Designing an antibody against a glycosyltransferase family 1 protein

Target, a glycosyltransferase family 1 protein: MFEEKLDALAQMMAEHMAAPFPPGFRGLSIAGRDMVLLDADSYAYAAVVLEGPLEERRRAGLSRLTEAFEKVLPAIGDEYGAKYYTHVRDMAVLAAEIETLRDK

Starting antibody Fv, with each chain numbered sequentially: VH: QVQLVQSGAEVKKPGASVKVSCKAFGYTFTSSAIHWVRQAPGQGLEWVGWIDPGDGLTNYAQKFQGRVTMTRDTSISTAYMELSRLRSDDTAVYYCARTYGPLPFFDIWGQGTMVTVSS VL: DIQMTQSPSSVSASVGDRVTIACRASESSLSSLNWYQQRPGKAPQLLIYAVLFLQSGVPSRFSGSGSGTDFTLTINSLQPEDFATYYCQQYSNGRWTFGGGTKLEIK

The two are predicted to dock like this:
Amino acid sequence: MFEEKLDALAQMMAEHMAAPFPPGFRGLSIAGRDMVLLDADSYAYAAVVLEGPLEERRRAGLSRLTEAFEKVLPAIGDEYGAKYYTHVRDMAVLAAEIETLRDK
Amino acid sequence: QVQLVQSGAEVKKPGASVKVSCKAFGYTFTSSAIHWVRQAPGQGLEWVGWIDPGDGLTNYAQKFQGRVTMTRDTSISTAYMELSRLRSDDTAVYYCARTYGPLPFFDIWGQGTMVTVSS
Amino acid sequence: DIQMTQSPSSVSASVGDRVTIACRASESSLSSLNWYQQRPGKAPQLLIYAVLFLQSGVPSRFSGSGSGTDFTLTINSLQPEDFATYYCQQYSNGRWTFGGGTKLEIK
Repeated sequence: MFEEKLDALAQMMAEHMAAPFPPGFRGLSIAGRDMVLLDADSYAYAAVVLEGPLEERRRAGLSRLTEAFEKVLPAIGDEYGAKYYTHVRDMAVLAAEIETLRDK
Repeated sequence: QVQLVQSGAEVKKPGASVKVSCKAFGYTFTSSAIHWVRQAPGQGLEWVGWIDPGDGLTNYAQKFQGRVTMTRDTSISTAYMELSRLRSDDTAVYYCARTYGPLPFFDIWGQGTMVTVSS
Repeated sequence: DIQMTQSPSSVSASVGDRVTIACRASESSLSSLNWYQQRPGKAPQLLIYAVLFLQSGVPSRFSGSGSGTDFTLTINSLQPEDFATYYCQQYSNGRWTFGGGTKLEIK
């Protein structure tokens, strides 16, 4: 249910912060996305969602963010980079799922 | 306790070089980038650049390209910033700071190192 | 390139007042805008990250808001320890940029 998804999101955020940032990705752009910002925005949206519902304009931003991974992930050649950003994508997607449930 | 401790104040003549150190305590040194930020007396904050201690890669603000070199020694958890061809307007407090994991902001700052350039 | 503008450059206020500091930036990303407090003679300290979030240990009288290019830091019910200089900071395209600062002084 709702609480289980929130607990899972919090766990994913903790796992994310424990993982080392991929070497060579600081300052890199892939598929038009700054990789530091893609990471940080996903974390920030997850943090907001844990505290409560997103404002309407932020929901649109979260939706665009989750869509960005469709082009970004296939373009990552580095094995660890791909694993790292798959977790970031999954975190953002779970945040979006929680927001969809809040819309009823 | 997580902290960054910097080397002591320096007085230099124009044309000289200065090398400031920043030693990390209480966390895995290679897990966060070290940034350098300076502040001239009575002025605001100015970003100089970063070093990633994990791979040694650097990125410098355009204003400092060709005059700044950032290095690290992972065996002693220490980052360095060297600024060459000093001018009087390089007089400032130089701070090191780390990012919070992957996030683009500085959660821990060193105490600052005053560098005075005078003729 | 693109400069951050921060206003006012200084403000005079009394203990208990409400103060708002503005920052105009070139990017609208959620995580790109952060705030720091610098007390006289001290290093800056992170106050607010990603527009909205208080750093651990920061009192709830501080808040951040904004979107697009316009961001604010608000301090409700000023305390004596709040008299300091405040900086906004933006990350964009591999660059870290600070606003010019706002000095908050006792009236």

All structures and binding effects described here are computed predictions rather than measurements.

1. How does light L30F+Y91F alter the starting antibody's interaction with the target? Result: The predicted interaction is diminished. Light F30 keeps leucine's contacts with target A44 and Y45 and also reaches R58. Light F91 still lies against target D34, V36 and L37, but without the tyrosine hydroxyl it loses the hydrogen bond to D34. That loss is a plausible cause, though this mutant alone cannot separate the two mutations.

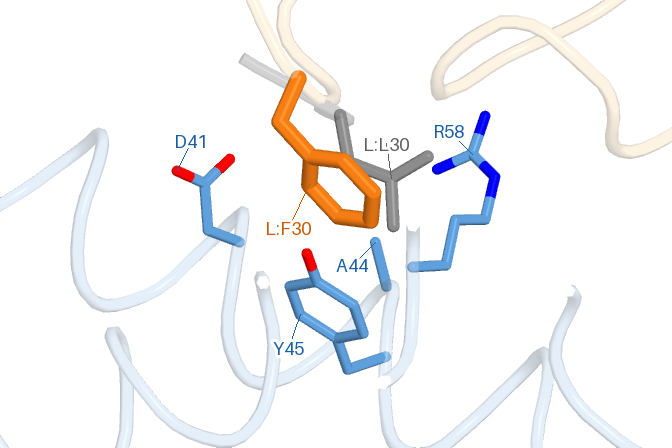
Light L30F beside target D41, A44, Y45 and R58, with the old side chain gray, the new one orange and target residues blue. Here and below, any dashes link polar atoms that lie close in one sampled model; only those that persist from model to model count as bonds in the text.

2. Does heavy D52I give the target a stronger partner than the running best? Result: No, a far weaker one is predicted. In CDR-H2, heavy D52 forms a salt bridge with target R26. Isoleucine touches the arginine but cannot pair with its charge, which probably explains much of the drop. The hydrogen bond from heavy D55 to the target G24 backbone also disappears.

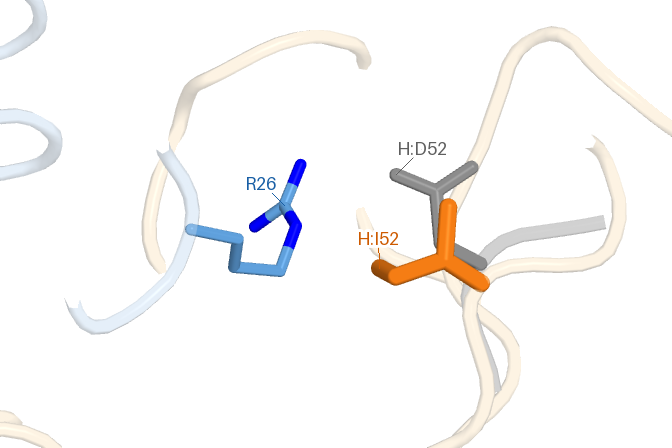
Heavy D52I beside target R26.

3. If heavy D52W is made, does binding suffer? Result: Yes, predicted binding suffers. Tryptophan rests against target R26, but the salt bridge and the heavy D55 bond to target G24 are again lost. An aromatic ring can interact favorably with arginine, which may be why it costs less than isoleucine.

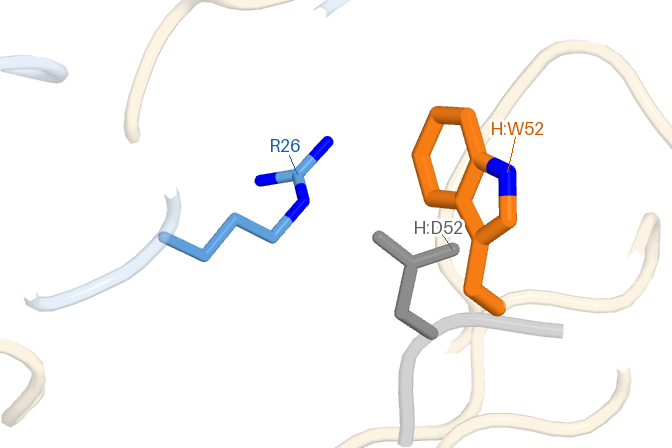
Heavy D52W beside target R26.

4. Weaker or stronger: the binder with heavy Y100V? Result: Weaker, in the prediction. This CDR-H3 position touches target M17 with either side chain, but nearby heavy P102 loses its own contact with M17. The larger tyrosine may help seat the loop against the methionine.

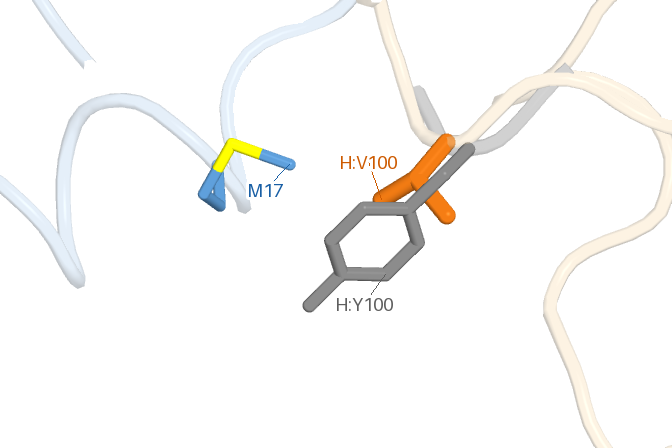
Heavy Y100V beside target M17.

5. Is light F53Y likely to compromise the binder's hold? Result: Yes, the modelled hold loosens. In CDR-L2, light F53 covers target A47 and V48, whereas tyrosine keeps only V48. The added hydroxyl seems a poor match for this nonpolar patch of helix.

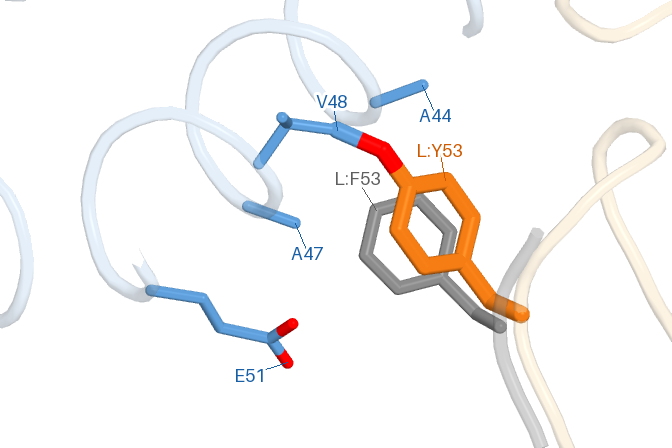
Light F53Y with target A44, A47, V48 and E51.

6. How does light F53W alter the interaction? Result: The computed interaction is diminished. Tryptophan also retains target V48 and loses A47. Both larger rings give up the same contact, suggesting that phenylalanine's size and shape matter here.

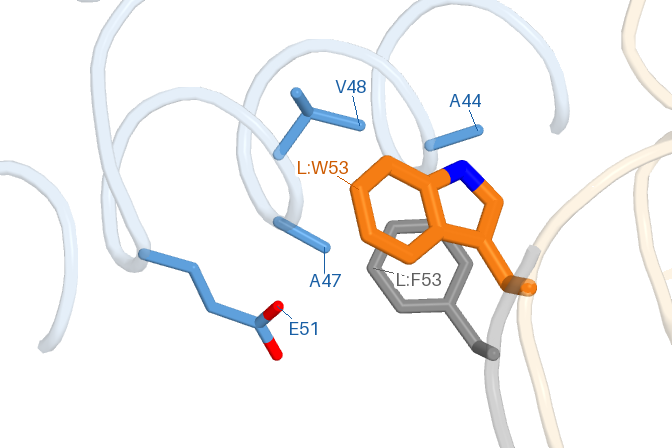
Light F53W with target A44, A47, V48 and E51.

7. Does light S32R give the target a stronger partner? Result: No, a weaker one is expected. In CDR-L1, light S32 only grazes target L37, and arginine makes fuller contact. The contacts do not explain the decline, though placing a charge beside a leucine may be costly.

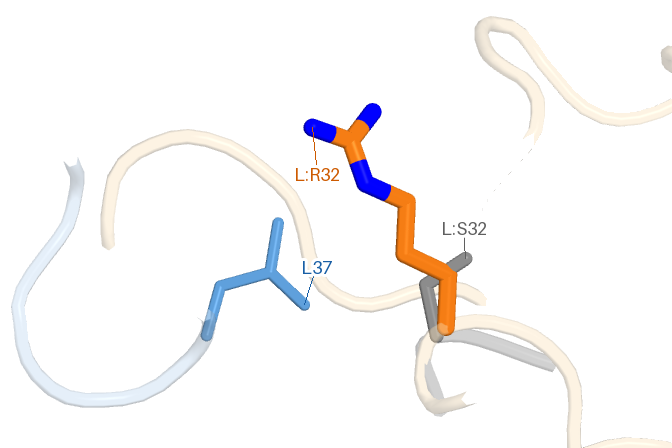
Light S32R beside target L37.

8. If heavy D52S is made, does binding suffer? Result: Yes, predicted binding suffers greatly. Serine gives up the salt bridge to target R26 and makes no lasting contact in its place. Aliphatic, aromatic and small polar replacements all fall short, which points to the negative charge as the feature that matters.

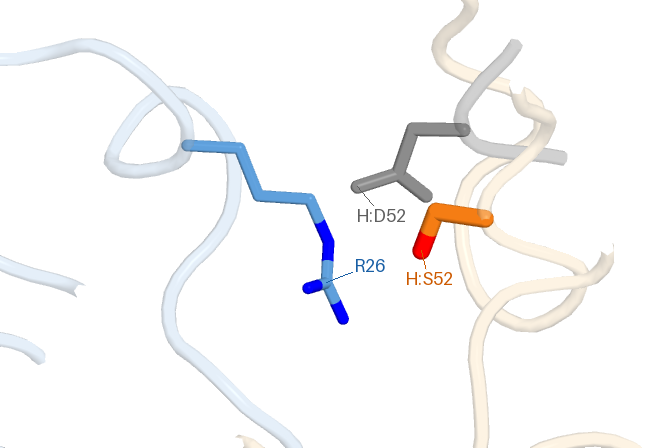
Heavy D52S beside target R26.

9. Weaker or stronger: the binder with heavy L57Y? Result: Much weaker, as modelled. In CDR-H2, heavy L57 brushes target G24. Tyrosine finds no stable contact, and heavy D55 loses its hydrogen bond to that glycine's backbone. The bulky ring may disturb how the two loops meet.

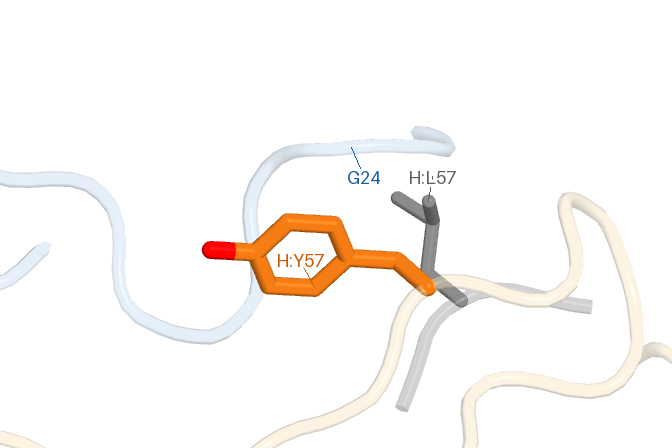
Heavy L57Y beside target G24.

10. Is light L30F alone likely to compromise the hold? Result: Unlikely; the predicted hold stays about the same. Phenylalanine adds target R58 to the existing A44 and Y45 contacts without clear benefit, and it is not kept. By inference, the first mutant's decline comes from light Y91F and its missing bond to target D34.

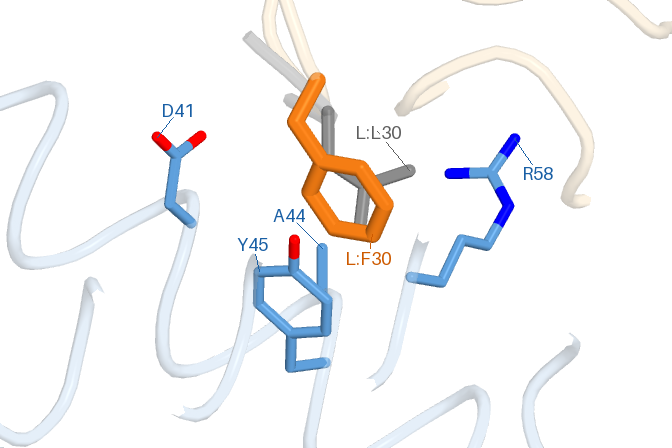
Light L30F with target D41, A44, Y45 and R58.

11. How does light L30M alter the interaction? Result: The modelled interaction is diminished. Like phenylalanine, methionine keeps target A44 and Y45 and adds R58, so the contacts cannot account for the difference. Its flexible side chain may cost more to hold in place.

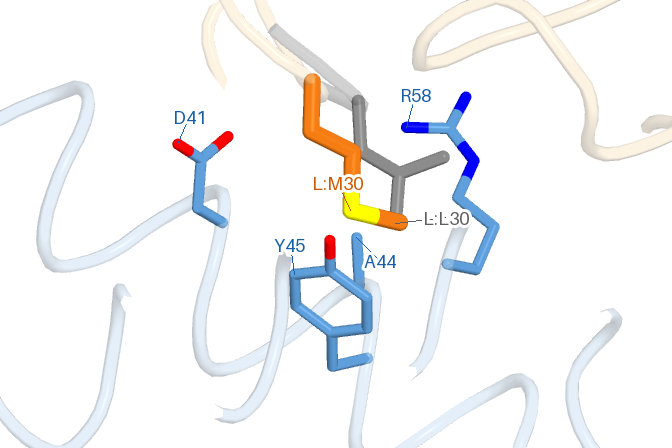
Light L30M with target D41, A44, Y45 and R58.

12. Does light S32D give the target a stronger partner than the running best, still the starting design? Result: No, a weaker one is predicted. Aspartate touches target L37 more fully than serine, but light S29 loses its hydrogen bond to target D41, and light L30 and S31 lose contact with target A44 and A40, respectively. Repulsion from target D41 may shift the loop. Since arginine also does worse, the position seems to prefer a small, neutral residue.

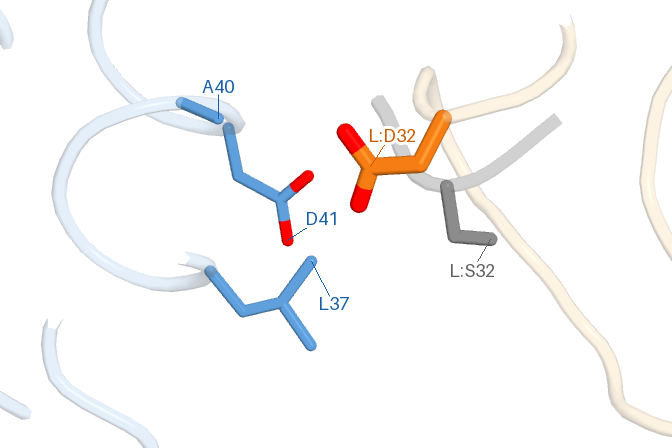
Light S32D with target L37, A40 and D41.

13. If heavy P102F is made, does binding suffer? Result: No, predicted binding actually improves. In CDR-H3, proline touches target M17, F21 and D39. Phenylalanine keeps these and extends to target H16, A40 and Y43, taking over the last two from heavy L103. The heavy G101 backbone also gains a hydrogen bond to target R26. The ring probably fills this largely hydrophobic site better, and the mutant becomes the running best.

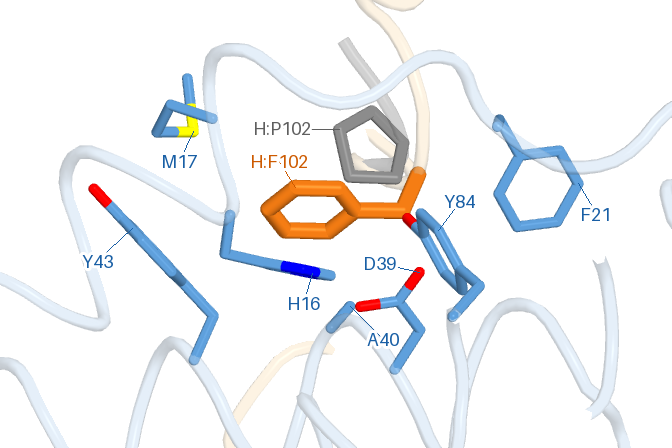
Heavy P102F with target H16, M17, F21, D39, A40, Y43 and Y84.

14. Weaker or stronger: the running best with heavy G101K? Result: Stronger, by prediction. This CDR-H3 position keeps its backbone bond to target R26 and adds a hydrogen bond to the target M17 backbone, while heavy D52 now also nestles against target R26. Lysine's long side chain can carry an amino group to backbone carbonyls, a likely source of the gain. The mutation is carried forward.

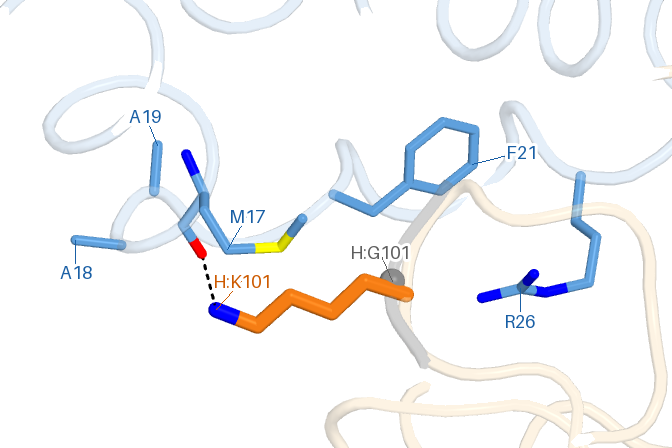
Heavy G101K with target M17, A18, A19, F21 and R26.

15. Is heavy L57K+P104V likely to compromise the hold? Result: Unlikely; the hold is predicted to tighten. Where heavy L57 simply rests against target G24, lysine hydrogen bonds to the backbone of target G24 and R26. In CDR-H3, heavy V104 touches target A40 just as proline does. Elsewhere, heavy K101 gains a bond to the target A19 backbone, and light L52 contacts target R58. The new bonds are an appealing explanation, but neither mutation is tested alone. Both join the running best.

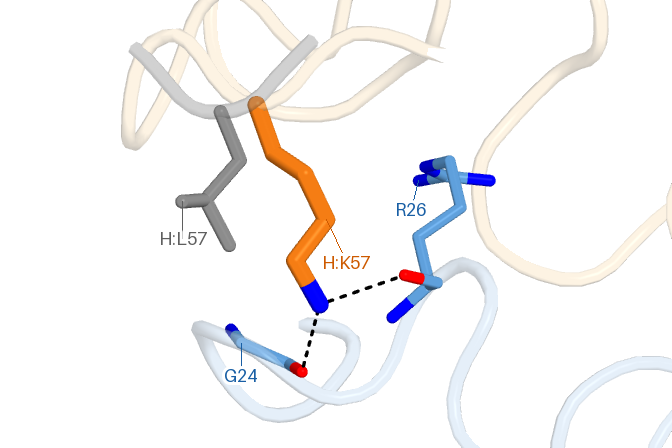
Heavy L57K with target G24 and R26.

16. How does light S31K alter the interaction? Result: The predicted interaction is greatly diminished. In CDR-L1, light S31 sits against target A40 and D41 and hydrogen bonds to D41 through both backbone and side chain. Lysine loses those bonds and lies against target A44 and Y45 instead. Light S29, L30 and L52 also lose their respective links to target D41, A44 and R58. Despite its complementary charge, lysine appears too long for this close fit.

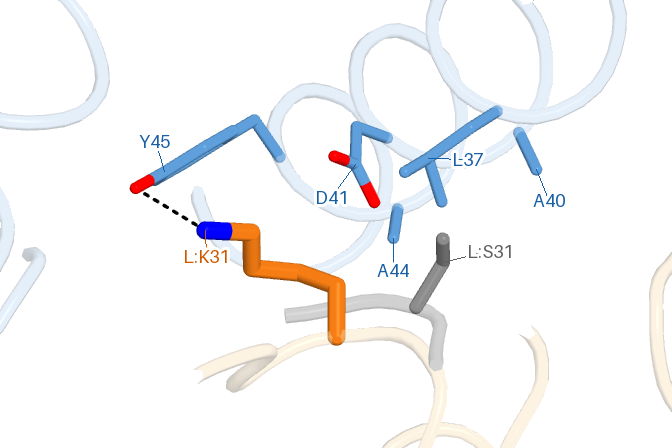
Light S31K with target L37, A40, D41, A44 and Y45.

17. Does heavy V104I give the target a stronger partner than the running best? Result: No, a roughly equivalent one is predicted. Isoleucine keeps valine's contact with target A40 and adds V36. The extra carbon seems tolerated without adding much, so valine stays.

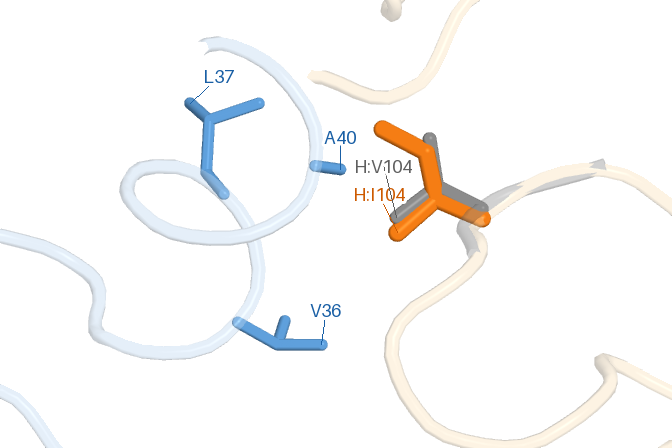
Heavy V104I with target V36, L37 and A40.

The best design overall is mutant 15, which carries heavy L57K+G101K+P102F+P104V and the original light chain. It is predicted to bind far better than the starting antibody, and its interface is modelled with confidence.

Final sequence: VH: QVQLVQSGAEVKKPGASVKVSCKAFGYTFTSSAIHWVRQAPGQGLEWVGWIDPGDGKTNYAQKFQGRVTMTRDTSISTAYMELSRLRSDDTAVYYCARTYKFLVFFDIWGQGTMVTVSS VL: DIQMTQSPSSVSASVGDRVTIACRASESSLSSLNWYQQRPGKAPQLLIYAVLFLQSGVPSRFSGSGSGTDFTLTINSLQPEDFATYYCQQYSNGRWTFGGGTKLEIK

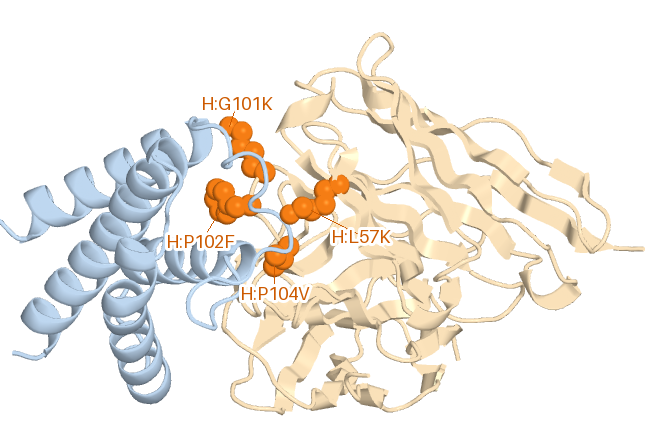
The whole final complex, with the target pale blue, the binder pale orange and side chains that differ from the start as orange spheres.

What does this target want from a binder? On the heavy chain, the predictions favor the negative charge of D52 against target R26, with heavy A33 and W50 flanking that arginine. They favor aromatic rings at heavy Y100, beside target M17, and heavy F102, among target M17, F21 and Y43. Long hydrogen bond donors suit the target's backbone: heavy K101 reaches target M17 through A19, and heavy K57, whose benefit is seen only together with P104V, reaches target G24 and R26. At heavy position 104, valine and isoleucine serve about equally.

On the light chain, the predictions favor small hydrogen bond donors at S29 and S31 facing target D41, and the hydroxyl of Y91 facing target D34. Nonpolar side chains suit the nearby helix surface, with leucine or phenylalanine at light position 30 and phenylalanine at 53. The predictions disfavor removing the charge at heavy 52, tyrosine at heavy 57, valine at heavy 100, methionine at light 30, lysine at light 31, either charge at light 32 and larger rings at light 53. An added contact alone often brings no predicted gain, and every mutant that breaks a hydrogen bond or salt bridge to the target fares worse.